# Side-chain replacements in a minibinder against a bacterial DUF5615 protein

The target is a bacterial DUF5615 domain-containing protein.

Target sequence: MKILVDVNLTPRWVGFLGEHGLVAVHWSSLGALNAKDEELLEAAIRGEYVLLTHDQDMGTLLALKQTTQPSVVLLRTSDLRPEVVGPKLVSILNDLREDLQAGALVVVEDERIRLRRLPI

Starting minibinder: QRVEAIYLDGMTRSEALAFAREEVSAAPDSELEINPGMITYSIPERDRDGDLVRRRYIFRDRQ

Backbone model:
Amino acid sequence: MKILVDVNLTPRWVGFLGEHGLVAVHWSSLGALNAKDEELLEAAIRGEYVLLTHDQDMGTLLALKQTTQPSVVLLRTSDLRPEVVGPKLVSILNDLREDLQAGALVVVEDERIRLRRLPI
Amino acid sequence: QRVEAIYLDGMTRSEALAFAREEVSAAPDSELEINPGMITYSIPERDRDGDLVRRRYIFRDRQ
């Protein structure tokens, strides 16, 4: 399982996830900083990434496309810093690994985690 | 449509999570919710009259 970090999340996520045994890249190493959401989704499919983002429009786009990939983890927590939400995110990625490999939208909130299998 | 809540017993939290993950993997238009102290999943089903209903299955940790 490889993680693609959206442009609007800190590149520090790559180092944090790597320290916890998770392979990750930040979008800035792959494409233009002004890329549209569709381009990120297509790149995640091609590279077999799970997309990590806090852009709520990604859920809408997944629903419109009716695809089984890519899996998306949507951070909707009040704090997005790796040192704050990172341990929780690592636990989620490990607990839901099989669902994320099969295709899922996972929404992470401060007090709950929601999962829907794709297509949505 | 109508939402019905069903409370489940007889499982540990880790068993409930594994069970709920299997249920949502098999059912289109389903959702799993993981909270402190509670595992919930919802799926669309048909009642005995054939009408659509959304059933929420709730496992609550006992303390």

Every structure and every effect on binding described here comes from computation, not from experiment.

1. Pro36Arg changes a loop proline in the starting binder, our first reference, which has no reliably modelled position on the target and so no contacts to assign. The replacement is predicted to be tolerated, with essentially no effect on binding. Placement remains uncertain, and Pro36 stays.

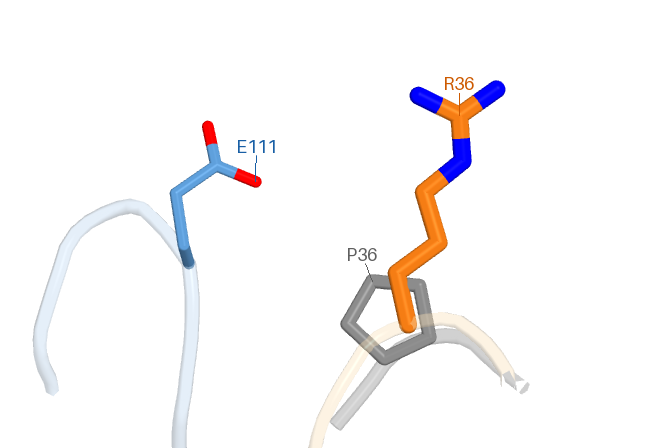
Pro36Arg near target Glu111, with the old side chain in gray, the new one in orange and the target in blue. The close-ups each come from a single predicted structure, whose polar contacts are dashed; the text goes by what most predictions agree on, which may be fewer bonds.

2. Ala5Asn + Asn35Met alters the binder's first and second strands, where neither old residue has a known partner. The pair is predicted to strengthen binding and becomes the reference. The binder now has a defined placement, with Met35 against target Arg112 and Asn5 making no lasting contact. Methionine may suit the hydrocarbon stretch of that arginine, but neither replacement is tested alone.

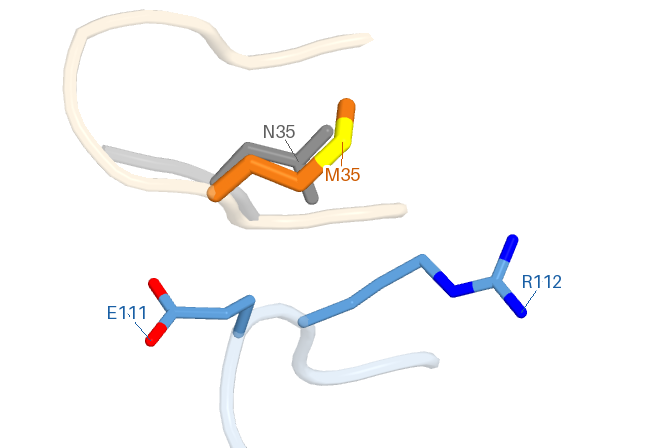
Asn35Met beside target Glu111 and Arg112.

3. Val24Lys + Glu33Asp changes a first-helix valine that grazes target Leu115 and Arg117, and a second-strand glutamate that lies against target Arg112 in a salt bridge. The variant is expected to hurt binding badly and cannot be placed reliably. Aspartate may be too short for the bridge, or lysine too long and positive for its surroundings.

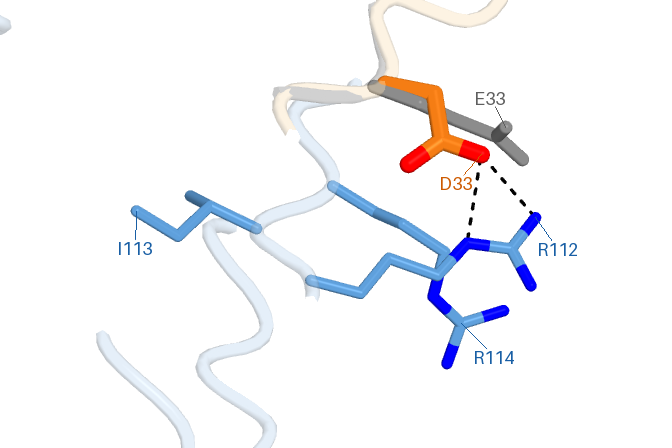
Glu33Asp with target Arg112, Ile113 and Arg114.

4. Ile34Val trims a second-strand residue that rests on target Ile113 and hydrogen-bonds to it, backbone to backbone. This is predicted to weaken binding, and the placement becomes uncertain. Valine keeps the same backbone groups and branching, so the missing carbon probably matters for the nonpolar fit.

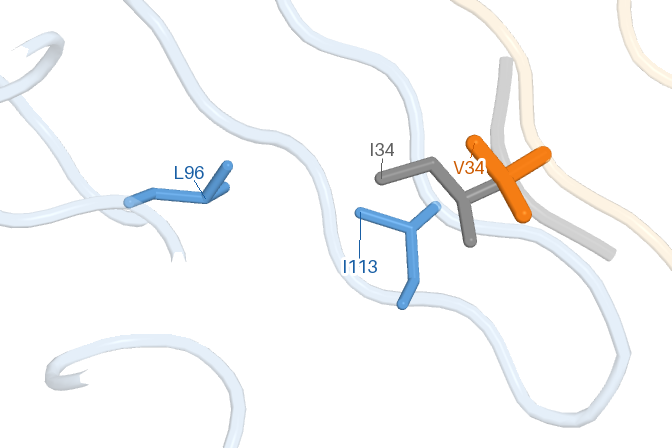
Ile34Val near target Leu96 and Ile113.

5. Arg21His + Met35Arg removes a first-helix arginine that touches target Leu96 and forms salt bridges with Glu98 and Asp99, along with the methionine on target Arg112. The combination is predicted to destabilize the complex. No dependable arrangement emerges. Histidine, short and mostly neutral, probably cannot keep the bridges, while Arg35 may repel target Arg112.

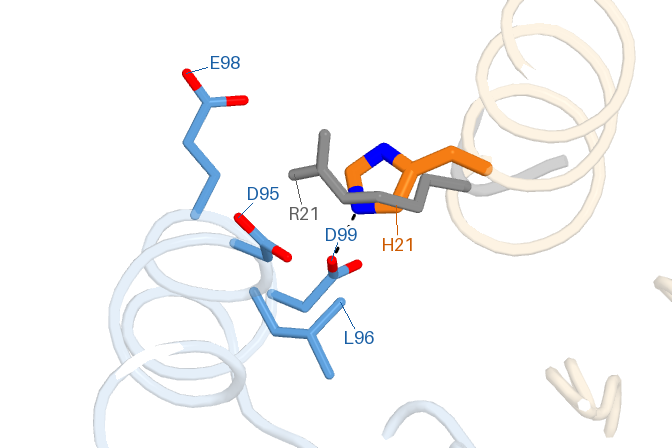
Arg21His with target Asp95, Leu96, Glu98 and Asp99.

6. Glu31Asn + Leu32Tyr changes neighbors in the second strand. Glu31 lies along target Arg114 and Arg116, pairing its charge with Arg114, while Leu32 meets target Leu115 through both packing and backbone hydrogen bonding. The variant is predicted to diminish binding sharply, and its contacts cannot be assigned. Either the lost charge or the bulky ring could disturb the pairing of binder and target strands.

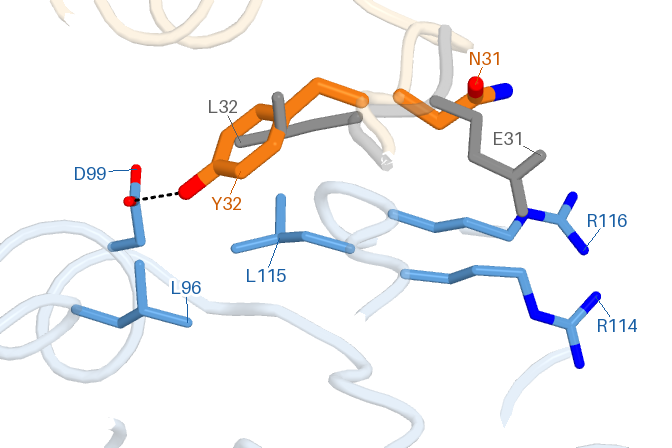
Glu31Asn + Leu32Tyr near target Arg114, Leu115 and Arg116.

7. Arg21Tyr changes only the arginine that reaches target Leu96, Glu98 and Asp99. It is predicted to be severely damaging, leaving no trustworthy placement. Tyrosine offers a surface for packing but no positive charge, which suggests that the salt bridges to this acidic patch matter.

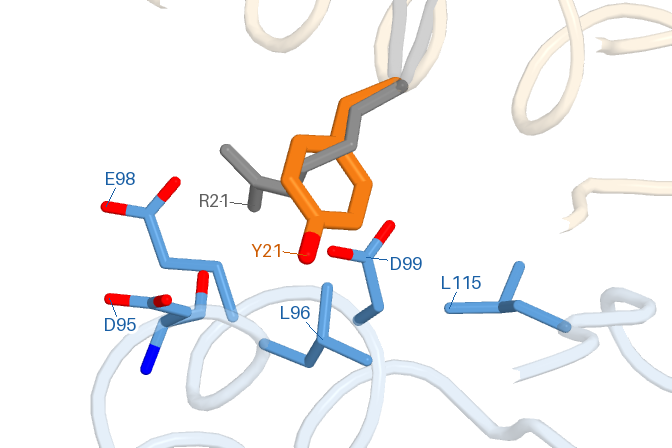
Arg21Tyr, overlaid on the earlier design's pose, near target Leu96, Glu98 and Asp99.

8. Val24Trp puts the largest side chain where valine only brushes target Leu115 and Arg117. This is predicted to weaken binding greatly, and the binder's position is unresolved. A light contact need not mean spare room: the helix may need a small residue here to sit properly.

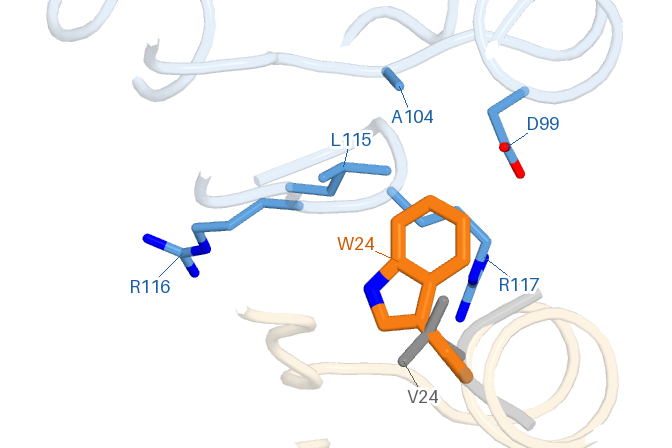
Val24Trp among target Asp99, Ala104, Leu115, Arg116 and Arg117.

9. Val24Tyr + Asp29Glu replaces the same lightly engaged valine and lengthens a loop aspartate that forms a salt bridge with target Arg116. The pair is expected to hurt considerably. With no reliable structure, the cause is open, though bulk at position 24 is again a suspect, and glutamate could misplace the loop's charge.

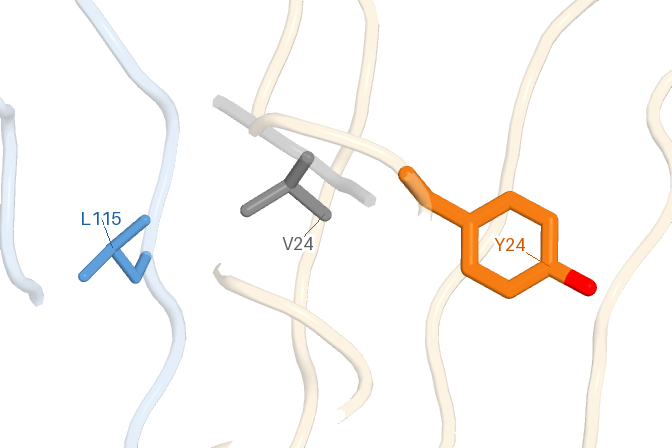
Val24Tyr, superimposed on the earlier design's pose, beside target Leu115.

10. Ile34Thr introduces a hydroxyl group where isoleucine sits against target Ile113 and bonds to its backbone. The replacement is predicted to diminish binding, and no clear docking results. Threonine is branched like isoleucine but smaller and more polar, probably a poorer match for a nonpolar partner.

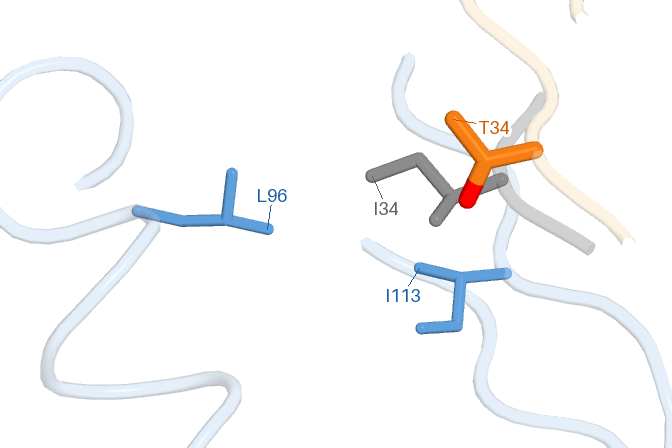
Ile34Thr near target Leu96 and Ile113.

11. Ile34Met + Pro36Leu changes that partner of target Ile113 together with the proline that skims target Glu111. The variant is predicted to destabilize the complex severely, and its geometry is uncertain. Methionine lacks isoleucine's branched shape and leucine lacks proline's rigidity, so either might loosen this end of the strand.

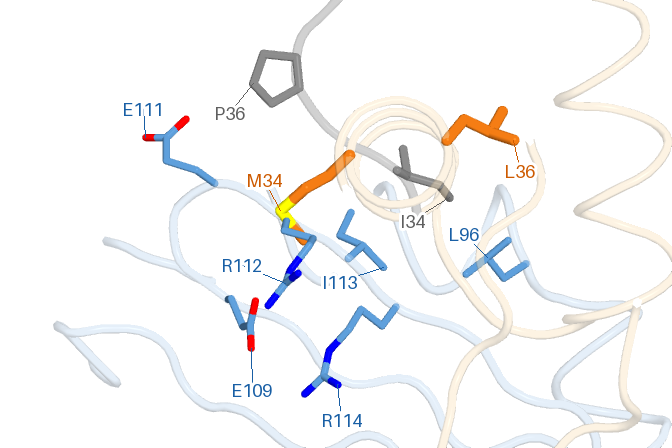
Ile34Met + Pro36Leu, laid onto the earlier design's pose, near target Leu96, Glu111 and Ile113.

12. Ser25Ala removes the hydroxyl from a first-helix residue in marginal contact with target Arg117. It is predicted to be advantageous and joins the reference. Ala25 touches that arginine just as lightly, so the contacts do not explain the gain. Alanine's preference for helices may steady the binder.

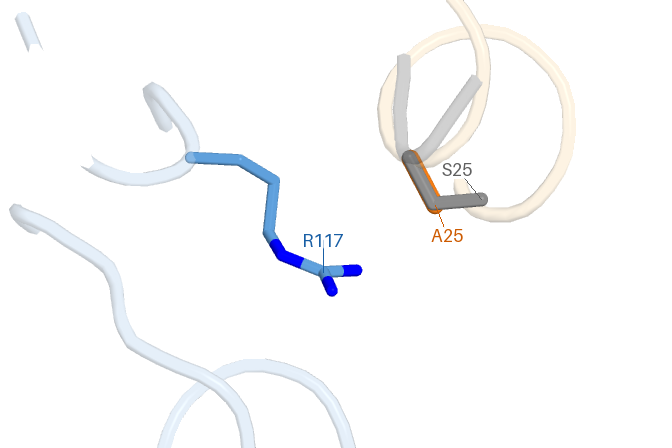
Ser25Ala beside target Arg117.

13. Val24Tyr now comes alone, at the valine that grazes target Leu115 and Arg117. It is predicted to be highly damaging. Yet Tyr24 lies against target Asp99, Leu115, Arg116 and Arg117 and hydrogen-bonds to the Arg117 backbone, while the backbones of binder Ala25 and Ser30 also bond to that arginine. Meanwhile, binder Arg21 loses its salt bridge to target Glu98, and binder Glu31 no longer rests on target Arg114. The ring probably shifts the binder, trading valuable contacts for less useful ones.

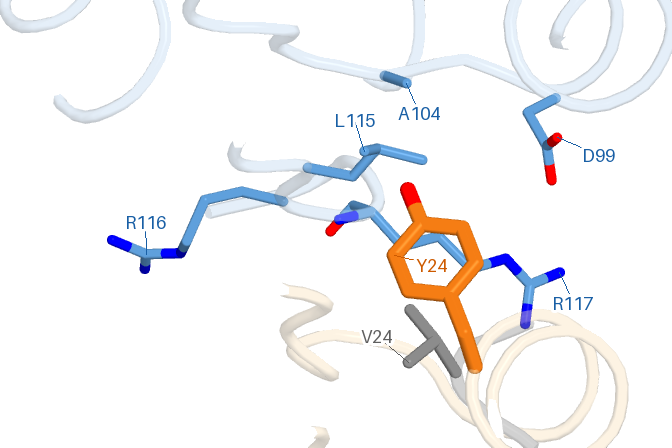
Val24Tyr among target Asp99, Ala104, Leu115, Arg116 and Arg117.

14. Ser30Ala + Ile34Val changes a loop serine at the fringe of target Leu115 and Arg116, and the isoleucine bonded to the backbone of target Ile113. The pair is predicted to weaken binding greatly. Val34 keeps the backbone bond and Ala30 adds only a faint touch on target Arg117, so the contacts explain little. Valine is already unfavorable in variant 4, though alanine may contribute.

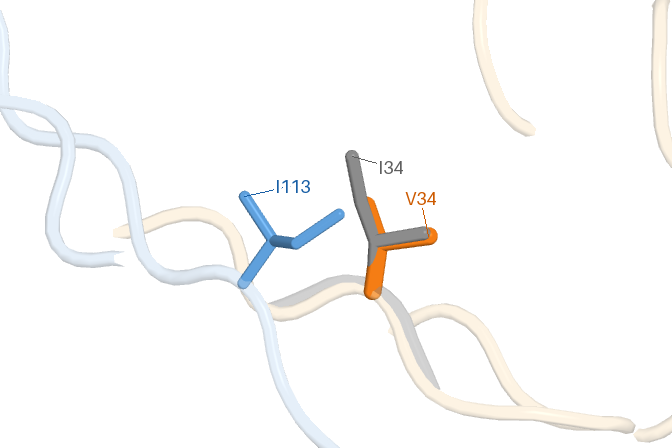
Ile34Val beside target Ile113.

15. Glu22Arg reverses the charge of a first-helix residue with no persistent target contact. It is predicted to boost binding substantially and is carried into the reference. Arg22 has no steady partner on the target either, so direct contacts cannot account for this. Possibly the reversal improves longer-range attraction to the acidic patch that neighboring Arg21 engages.

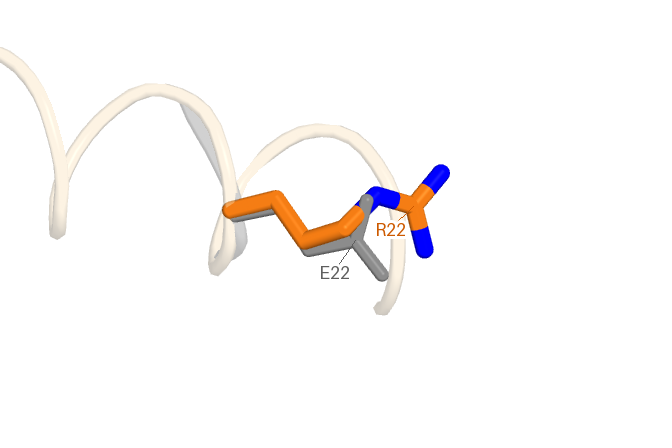
Glu22Arg, with no target residue close enough to be drawn.

16. Arg21Glu + Glu33Arg reverses the charges of the arginine bridging to target Glu98 and Asp99 and the glutamate bridging to target Arg112. The exchange is expected to hurt severely, and the binder has no settled position. Although net charge is unchanged, each site would now face like charges, so repulsion is the likely cause.

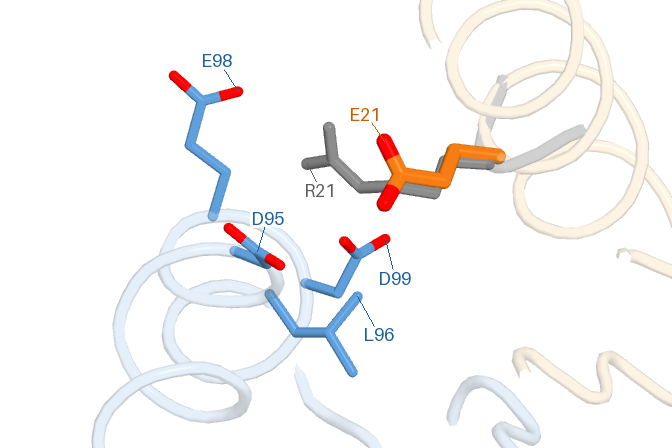
Arg21Glu, overlaid on the earlier design's pose, near target Asp95, Leu96, Glu98 and Asp99.

17. Ile34Phe places an aromatic ring at the strand position paired with target Ile113. It is predicted to destabilize the complex. Phe34 retains the packing and backbone bond and also reaches target Leu96, but binder Arg21 loses its bridge to target Glu98. The ring may crowd the area around Leu96. Since smaller residues also fare worse, isoleucine's particular shape seems to matter.

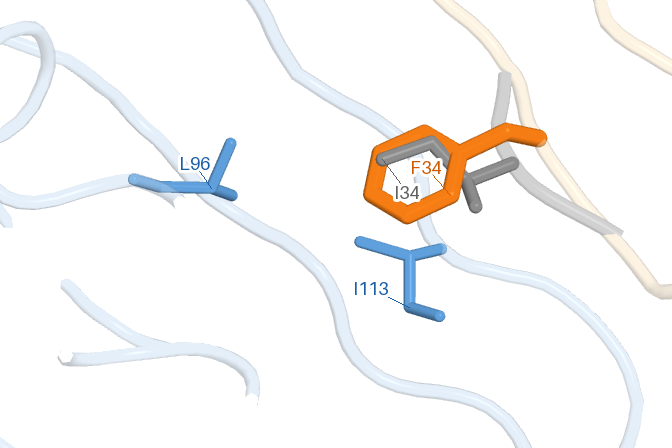
Ile34Phe with target Leu96 and Ile113.

18. Arg21Val + Leu32Lys replaces the arginine on target Leu96, Glu98 and Asp99 and the leucine paired with target Leu115. The variant is predicted to diminish binding drastically, with no credible docking. Valine cannot form salt bridges, and lysine would bring charge to a nonpolar contact, so either could be responsible.

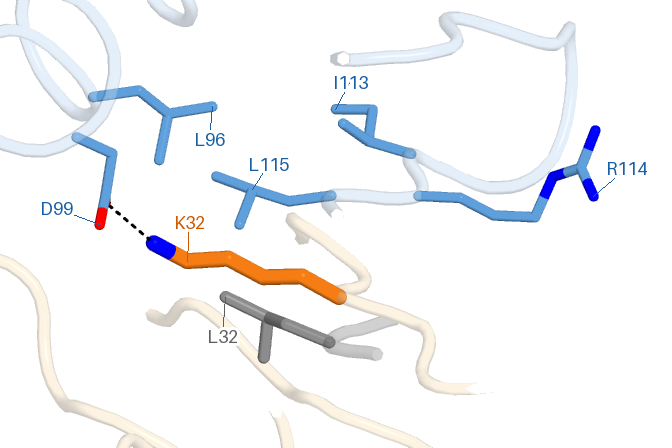
Leu32Lys near target Leu96, Asp99, Ile113 and Leu115.

19. Arg21Tyr returns in a reference that now carries Arg22 and Ala25, with Arg21 still engaging target Leu96, Glu98 and Asp99. It is again predicted to be very damaging, and the placement is lost. The arginine next door apparently cannot stand in, perhaps because adjacent helix residues point in different directions.

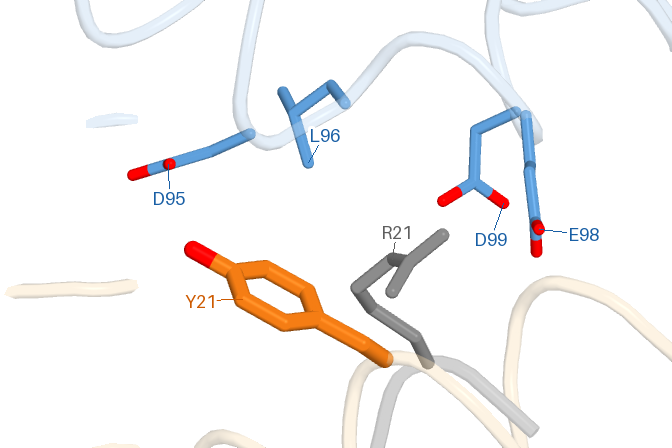
Arg21Tyr with target Asp95, Leu96, Glu98 and Asp99.

The best design is variant 15, which carries Ala5Asn + Glu22Arg + Ser25Ala + Asn35Met. It is predicted to bind far better than the start, and its interface is modelled with confidence.

Final sequence: QRVENIYLDGMTRSEALAFARREVAAAPDSELEIMPGMITYSIPERDRDGDLVRRRYIFRDRQ

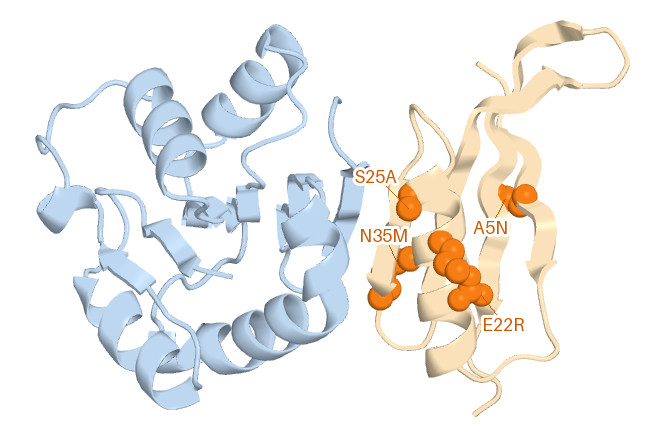
The final complex, with the target in pale blue, the binder in pale orange and side chains that differ from the start as orange spheres.

The predictions favor a binder whose second strand pairs with the target's backbone at Ile113 and Leu115, covering those residues with nonpolar Ile34 and Leu32. Acidic binder residues Asp29, Glu31 and Glu33 meet target Arg116, Arg114 and Arg112, respectively, and binder Met35 also rests on Arg112. From the helix, Arg21 supplies a long, positive side chain for target Glu98 and Asp99. Support is firmest for Arg21 and Ile34, since the others are changed only in combination.

Around this core, the predictions prefer a compact valine at binder position 24, alanine at 25 and arginine at 22, although these make little or no contact. They disfavor bulky residues at 24, smaller, polar or aromatic substitutes for Ile34, loss of the positive charge at 21, and extra contacts gained at the expense of existing salt bridges.